Researcher: The target is a GIY-YIG nuclease family protein from Flavobacteriaceae, with this sequence: MQSIHHNGPVVQWIAPIAIGGSFKYQHIKMHYVYIIQSKIDNGFYVGETRDLVDRLTRHNTKELNAGITNRKIPWDYFYILKVKNSTVARKIERHIKKMKSRAYIENLRKYPEIATKLIEKYS

The starting binder is a nanobody, numbered sequentially along its chain: QLQLVESGGGLVQAGGSMRLSCAASGSIIKDIMGWHRQAPGKQRELVAAIIGRATIYDDSVKGRFTISRDNTKNTVYLQMNSLKVEDTAVYYCARSAYEDGRTRTYWGQGTQVTVSS

Predicted complex (target, then binder):
Amino acid sequence: MQSIHHNGPVVQWIAPIAIGGSFKYQHIKMHYVYIIQSKIDNGFYVGETRDLVDRLTRHNTKELNAGITNRKIPWDYFYILKVKNSTVARKIERHIKKMKSRAYIENLRKYPEIATKLIEKYS
Amino acid sequence: QLQLVESGGGLVQAGGSMRLSCAASGSIIKDIMGWHRQAPGKQRELVAAIIGRATIYDDSVKGRFTISRDNTKNTVYLQMNSLKVEDTAVYYCARSAYEDGRTRTYWGQGTQVTVSS
């Protein structure tokens, strides 16, 4: 709790450790670069998101999907890369899209060192 | 509603292995299924998750833990190898699903894993 007056002791923003082991679940929302694959034609689509369930649902629901993936429903996740923030996610997403290579996408899943190098480059 | 029942926890010596199971009362095929853990005095953290053909692991467990699922049995598994004392925690099965226009997460009751040195 923050102090409401300055000339006294600093407000104790004590985050008391809960006795008995009870803690609020606290998580840092991660960001993801994802690749989905269409079950219709095995085509790929590359994107990024903070919410993998919501994003896949929106791709797979005609009424929620105004994009190019609407015509190839259903989709399933093929590859996911956890990254620290949206800036890194967008740079890596753009890189993968620029490769325009099915083989590169398949290699991302097969060879983990590719993702390691991308994270190093764009972090 | 859909329920998650964890099993397989217990006491194990460091370096050992253990397999956790989480049985769901309904279909999990469209969902993110995962394992989280909470050690005493710590926040609950993601350990591993599986959605479609993709898997995600926390860096501290990569190479040691393997998540898998059997959609015909509506069950998700966590194979834990090379266990360390710092893996001691309550492990929770989690199901994340799209419901009523948003993502909702459901939790199992938790199963204790204790790794002794």

Modeller: Every structure and binding outcome here is a computed prediction, not a measurement.

Researcher: Would you expect I56Y, in CDR2, to loosen the binder's hold?

Modeller: Yes, the predicted hold is far looser. Ile56 rests against target Ile80, whereas the tyrosine variant cannot be placed reliably. The larger ring may not fit this hydrophobic contact.

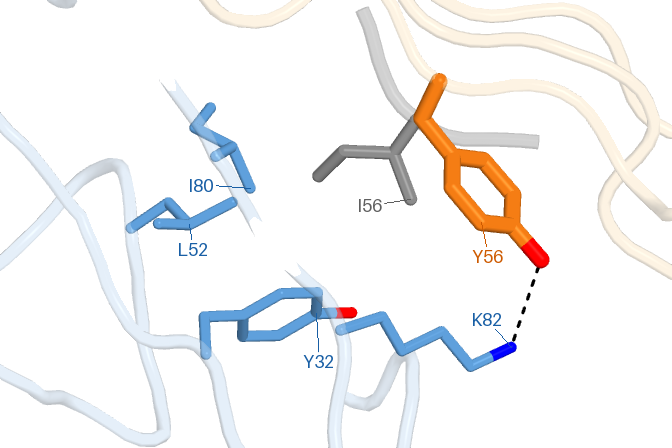
I56Y with target Tyr32, Leu52, Ile80 and Lys82, showing the old side chain in gray, the new in orange and target residues in blue. Throughout, dashed lines are the polar contacts of just the one model drawn; only those that persist from model to model count as bonds in the text.

Researcher: Does D58E, in CDR2, make a better binder?

Modeller: No, the predictions are on par. Asp58 has no stable target contact, and the longer glutamate only grazes target Lys82. The starting sequence remains the working design, on which the next trial builds.

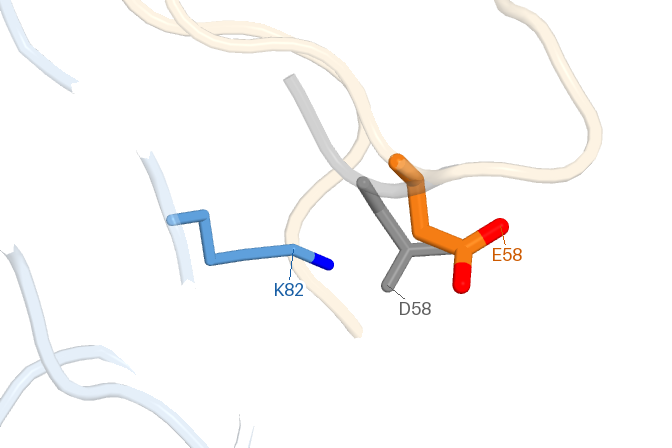
D58E with target Lys82.

Researcher: Would R53S/R102K, in CDR2 and CDR3, help the binder engage?

Modeller: No, it is expected to hinder engagement, and its pose is uncertain. Arg53 hydrogen-bonds to target Gln37, pairs backbones with Tyr77 and lies against Phe78, while binder Arg102 has no lasting contact. That makes R53S the likelier cause, though it is not isolated.

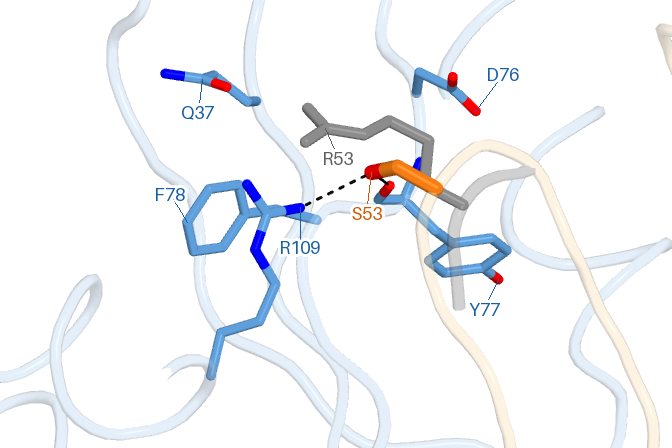
R53S with target Gln37, Asp76, Tyr77, Phe78 and Arg109.

Researcher: Should I51Y, in CDR2, keep, gain or lose binding?

Modeller: It is predicted to keep it. Ile51 touches target Tyr77; in a shifted pose, tyrosine also reaches the target helix at Leu52, Val53 and Leu56. The added contact brings no clear advantage, so isoleucine stays.

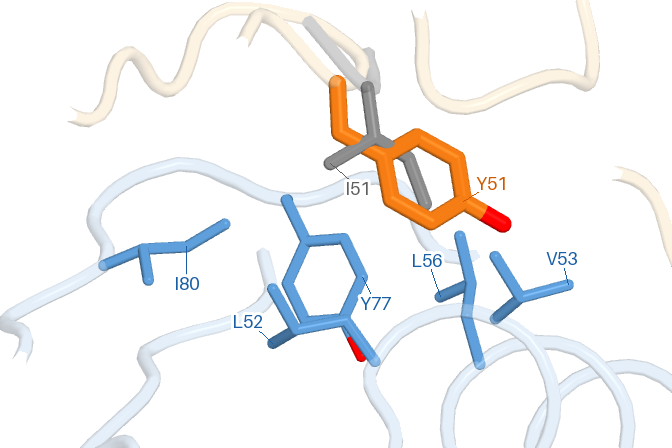
I51Y with target Leu52, Val53, Leu56, Tyr77 and Ile80.

Researcher: Would A54L/A97F, in CDR2 and CDR3, loosen the hold?

Modeller: Yes, the modelled hold weakens greatly, with no dependable pose. Ala54 nestles against target Tyr77, Tyr79 and Ile80, and binder Ala97 skims target Val53. Either bulkier side chain might crowd its site.

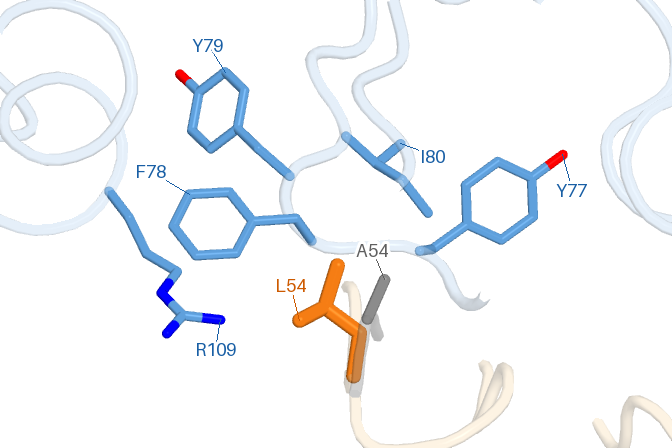
A54L with target Tyr77, Phe78, Tyr79 and Ile80.

Researcher: Is G52S/T103V, in the same loops, better than the working design?

Modeller: No, it is predicted to be far poorer, and its placement is unclear. Gly52 lightly touches target Asp76 and Tyr77. Binder Thr103 hydrogen-bonds to target Asp51, so valine's lack of a hydroxyl may matter, but G52S could also contribute.

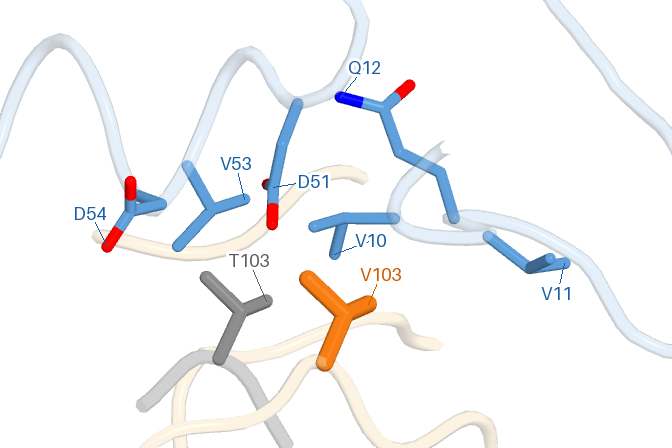
T103V with target Gln12, Asp51, Val53 and Asp54.

Researcher: Would Y57S, in CDR2, help engagement?

Modeller: Yes, it is expected to help greatly, and it joins the working design. Tyr57 has no stable contact and serine only brushes target Lys82, so the effect seems indirect. Binder Arg44 gains contacts with target Ala15 and Gln26, and binder Ile56 with Lys82, while Arg53 loses its backbone bond to target Tyr77.

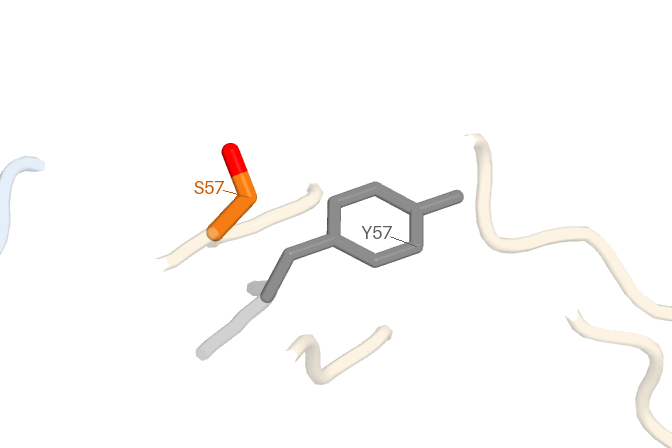
Y57S, with no target residue near enough to draw.

Researcher: Does M33W/S96F, in CDR1 and CDR3, keep, gain or lose binding?

Modeller: A large loss is predicted, without a trustworthy pose. Met33 grazes target Trp13, while binder Ser96 sits against that ring and hydrogen-bonds to target Gln12. Two large aromatics may overfill this space.

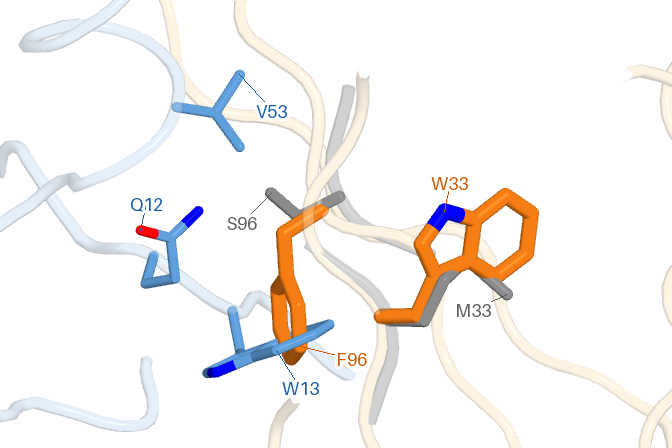
M33W/S96F laid onto the earlier pose, with target Gln12, Trp13 and Val53.

Researcher: Would G34K/S96G, also in CDR1 and CDR3, loosen the hold?

Modeller: No, the computed hold is about unchanged, and the working design stands. Position 34 loses a faint touch on target Trp13, and position 96 its bonds to Gln12. The pose shifts, bringing binder Ile51 against target Leu52 and Val53 and restoring the backbone bond to target Tyr77, which may compensate.

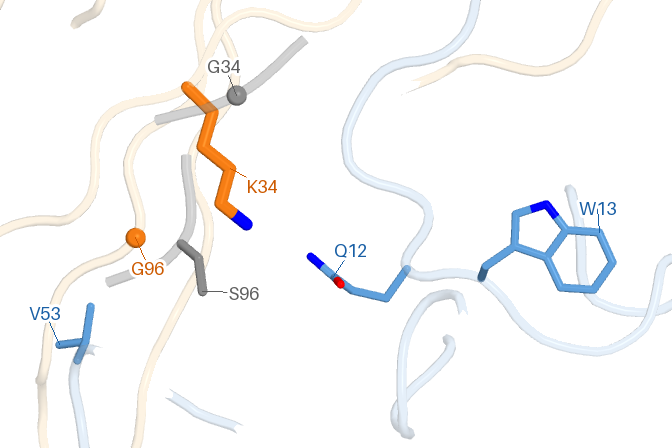
G34K/S96G with target Gln12, Trp13 and Val53.

Researcher: Does I32L/D58W, in CDR1 and CDR2, make a better binder?

Modeller: Yes, it is predicted to be better, and both substitutions carry forward. Ile32 contacts target Gln12, Trp13 and Val53; leucine keeps only Val53. Position 58 trades the salt bridge it now has with target Lys82 for tryptophan packing against that lysine. As the pose shifts, binder Arg53 regains its backbone bond and Arg44 loses its contacts with target Ala15 and Gln26. Neither substitution can be credited alone.

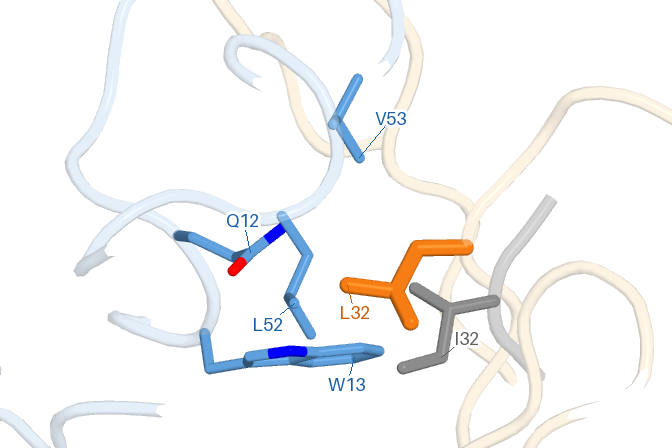
I32L with target Gln12, Trp13, Leu52 and Val53.

Researcher: Would R102K/R104K, in CDR3, help engagement?

Modeller: No, modelled engagement seems unaffected despite a shifted pose, so both arginines stay. Arg104's contact with target Gly8 disappears, and neither lysine finds a steady partner, but the charges are preserved. Tolerance of R102K here adds to the suspicion on R53S earlier.

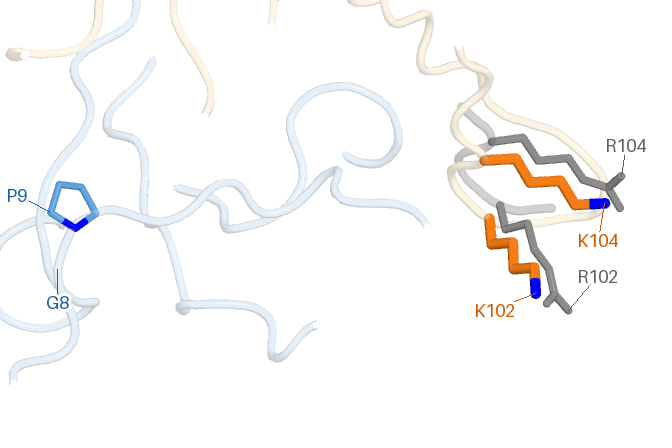
R102K/R104K with target Gly8 and Pro9.

Researcher: Should G52R/A54Q, in CDR2, keep, gain or lose binding?

Modeller: It is predicted to gain, and becomes the working design. Where glycine hardly reaches the target, Arg52 forms a salt bridge with its Asp76 and lies against its Leu56. Ala54 touches target Tyr79 and Ile80; glutamine meets Tyr77, Phe78 and Ile80 and hydrogen-bonds to the Phe78 backbone. Either new polar interaction could help, although the pose also shifts and binder Arg53 loses its bonds to target Gln37 and Tyr77.

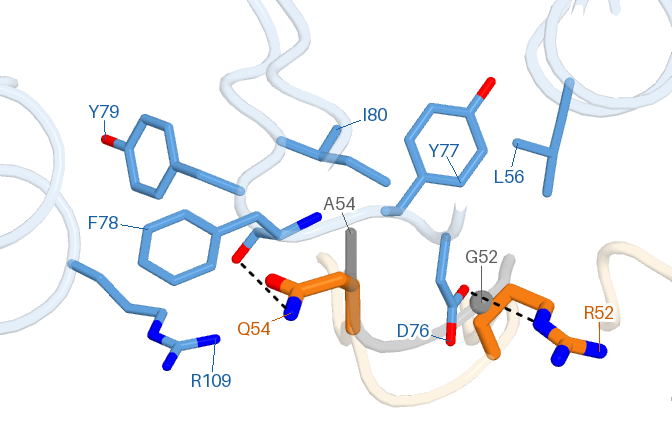
G52R/A54Q with target Leu56, Asp76, Tyr77, Phe78, Tyr79 and Ile80.

Researcher: Would Q54K/A94N, in CDR2 and CDR3, loosen the hold?

Modeller: Yes, the predicted hold is much looser, with no reliable pose. Lysine replaces the glutamine bonded to target Phe78 and may put positive charge near target Arg109. Asparagine is larger and more polar than Ala94, which rests on target Trp13. Either could be responsible.

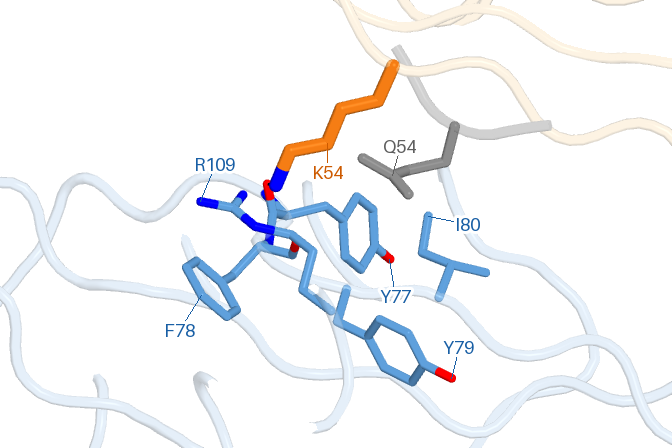
Q54K with target Tyr77, Phe78, Ile80 and Arg109.

Researcher: Is R104V, in CDR3, better than the working design?

Modeller: No, it is computed to be poorer. Valine touches target Ser3 and His5, where Arg104 currently has no stable contact, but binder Trp107 loses target Ile28. The new loop contacts may not make up for that loss, or for the missing charge.

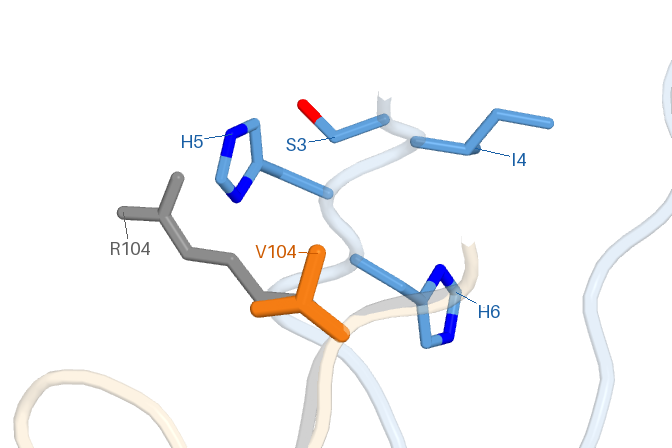
R104V with target Ser3, Ile4, His5 and His6.

Researcher: Would G34D/Y106N, in CDR1 and CDR3, help engagement?

Modeller: No, it is expected to hinder it. Gly34's slight contact with target Trp13 disappears, and position 106 has no steady partner either way. The pose shifts, moving binder Leu32 from target Gln12 and Trp13 to Val53. A carboxylate may be unwelcome near Trp13, or losing Tyr106 may reshape CDR3.

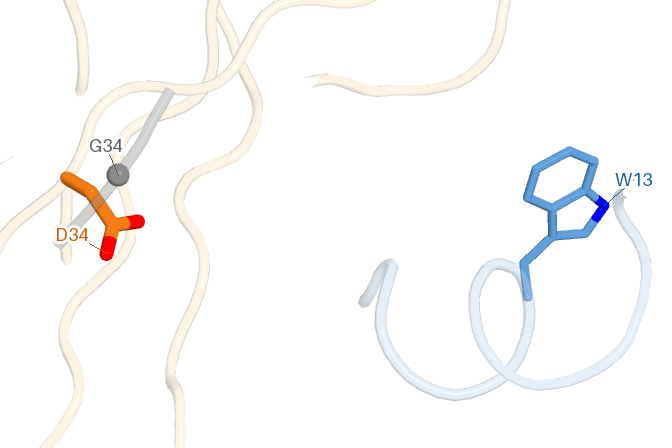
G34D with target Trp13.

Researcher: Does G34L/R53Y, in CDR1 and CDR2, keep, gain or lose binding?

Modeller: It is predicted to lose heavily, and cannot be placed with confidence. Arg53 now forms a salt bridge with target Asp76, which tyrosine cannot replace. Leucine might also crowd target Trp13, although the earlier variant with lysine there is tolerated.

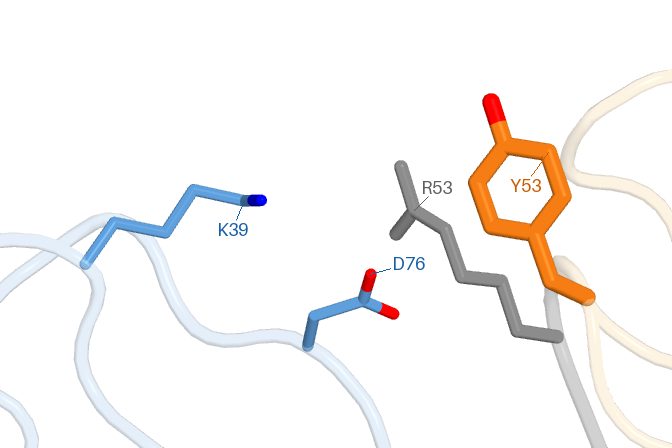
R53Y laid onto the earlier pose, with target Lys39 and Asp76.

Researcher: Would S57Y/W58D, in CDR2, loosen the hold?

Modeller: No, the predicted hold tightens, and both reversions are kept. Ser57 has no stable contact and Trp58 leans on target Lys82; the restored residues only skim that lysine, while binder Arg44 gains target Ile28. These contacts do not explain the reversal of Y57S's earlier benefit, which may depend on the surrounding sequence.

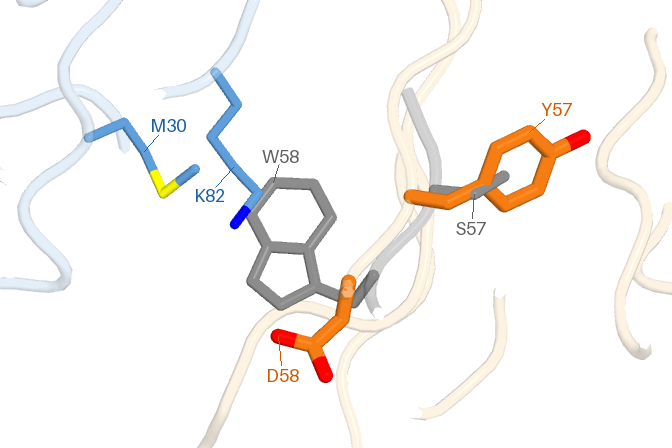
S57Y/W58D with target Met30 and Lys82.

Researcher: Does L32E, in CDR1, make a better binder?

Modeller: No, it is predicted to be far poorer. Leu32 lies against target Gln12 and Trp13, whereas glutamate meets target Val53 in a different pose. A charged side chain probably suits this largely nonpolar contact badly.

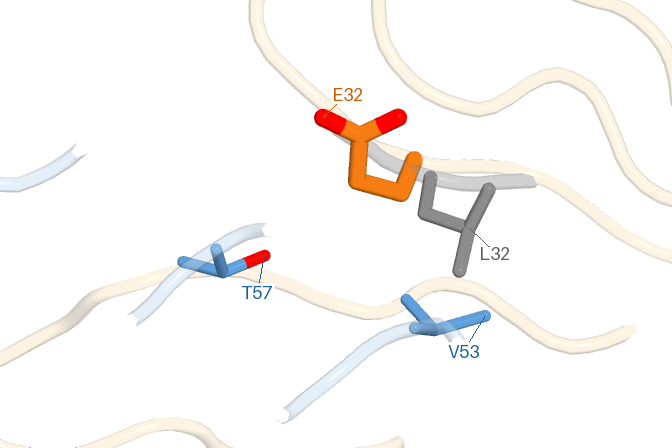
L32E with target Val53 and Thr57, the old binder laid onto the new pose.

Researcher: Would R104Q, in CDR3, help engagement?

Modeller: No, it is expected to hinder it severely, leaving the pose unresolved. Arg104 only grazes target Ser3, so contacts do not explain this. Positive charge may matter, since the lysine variant holds level while valine and glutamine both fall behind.

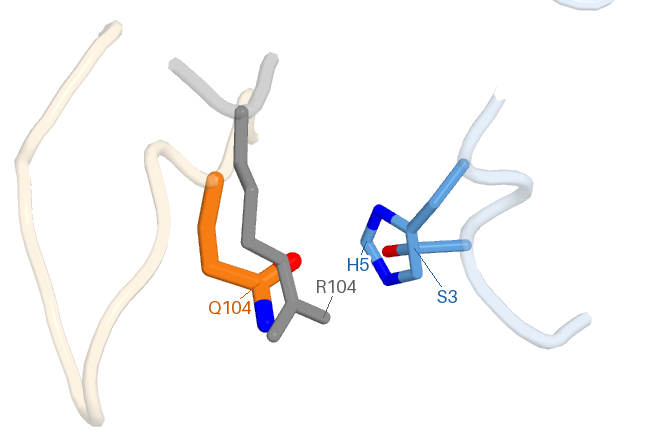
R104Q laid onto the earlier pose, with target Ser3 and His5.

Researcher: Which design is best overall?

Modeller: The working design carrying I32L/G52R/A54Q, with positions 57 and 58 back as they began. It is predicted to bind far better than the start, with a confidently modelled interface. Its sequence is: QLQLVESGGGLVQAGGSMRLSCAASGSIIKDLMGWHRQAPGKQRELVAAIIRRQTIYDDSVKGRFTISRDNTKNTVYLQMNSLKVEDTAVYYCARSAYEDGRTRTYWGQGTQVTVSS

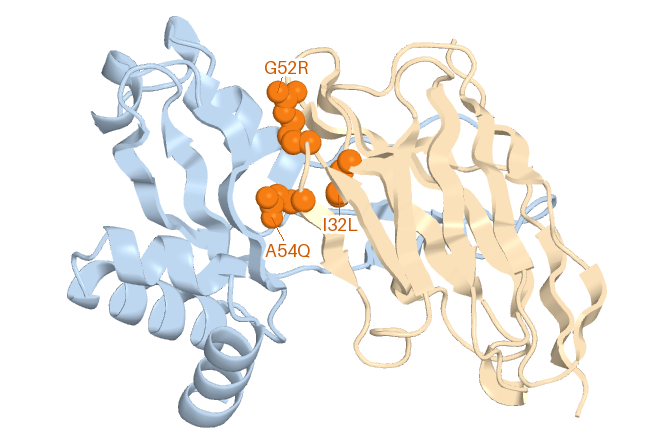
The final complex, with the target pale blue, the binder pale orange and side chains differing from the start as orange spheres.

Researcher: What does this target want from a binder?

Modeller: The predictions favor covering two main patches. Along the target strand from Asp76 to Lys82, CDR2 supplies Arg52 and Arg53 for salt bridges to Asp76, Gln54 for a hydrogen bond to the target backbone, and aliphatic Ile51 and Ile56 for packing, with tyrosine tolerated at 51.

Around target Gln12 to Ala15, they favor nonpolar Leu32 and small Ala94 and Ser96 on the binder, supported by framework His36, Arg44, Leu46 and Trp107. Binder Thr105 and Thr103 add hydrogen bonds to target Ile14 and Asp51 respectively, and position 104 appears to prefer a positive charge.

They disfavor tyrosine at binder position 56, glutamate at 32, and valine or glutamine at 104. Large aromatics beside target Trp13, and replacing binder Arg53 or Thr103, also look unfavorable, though that evidence comes only from paired substitutions.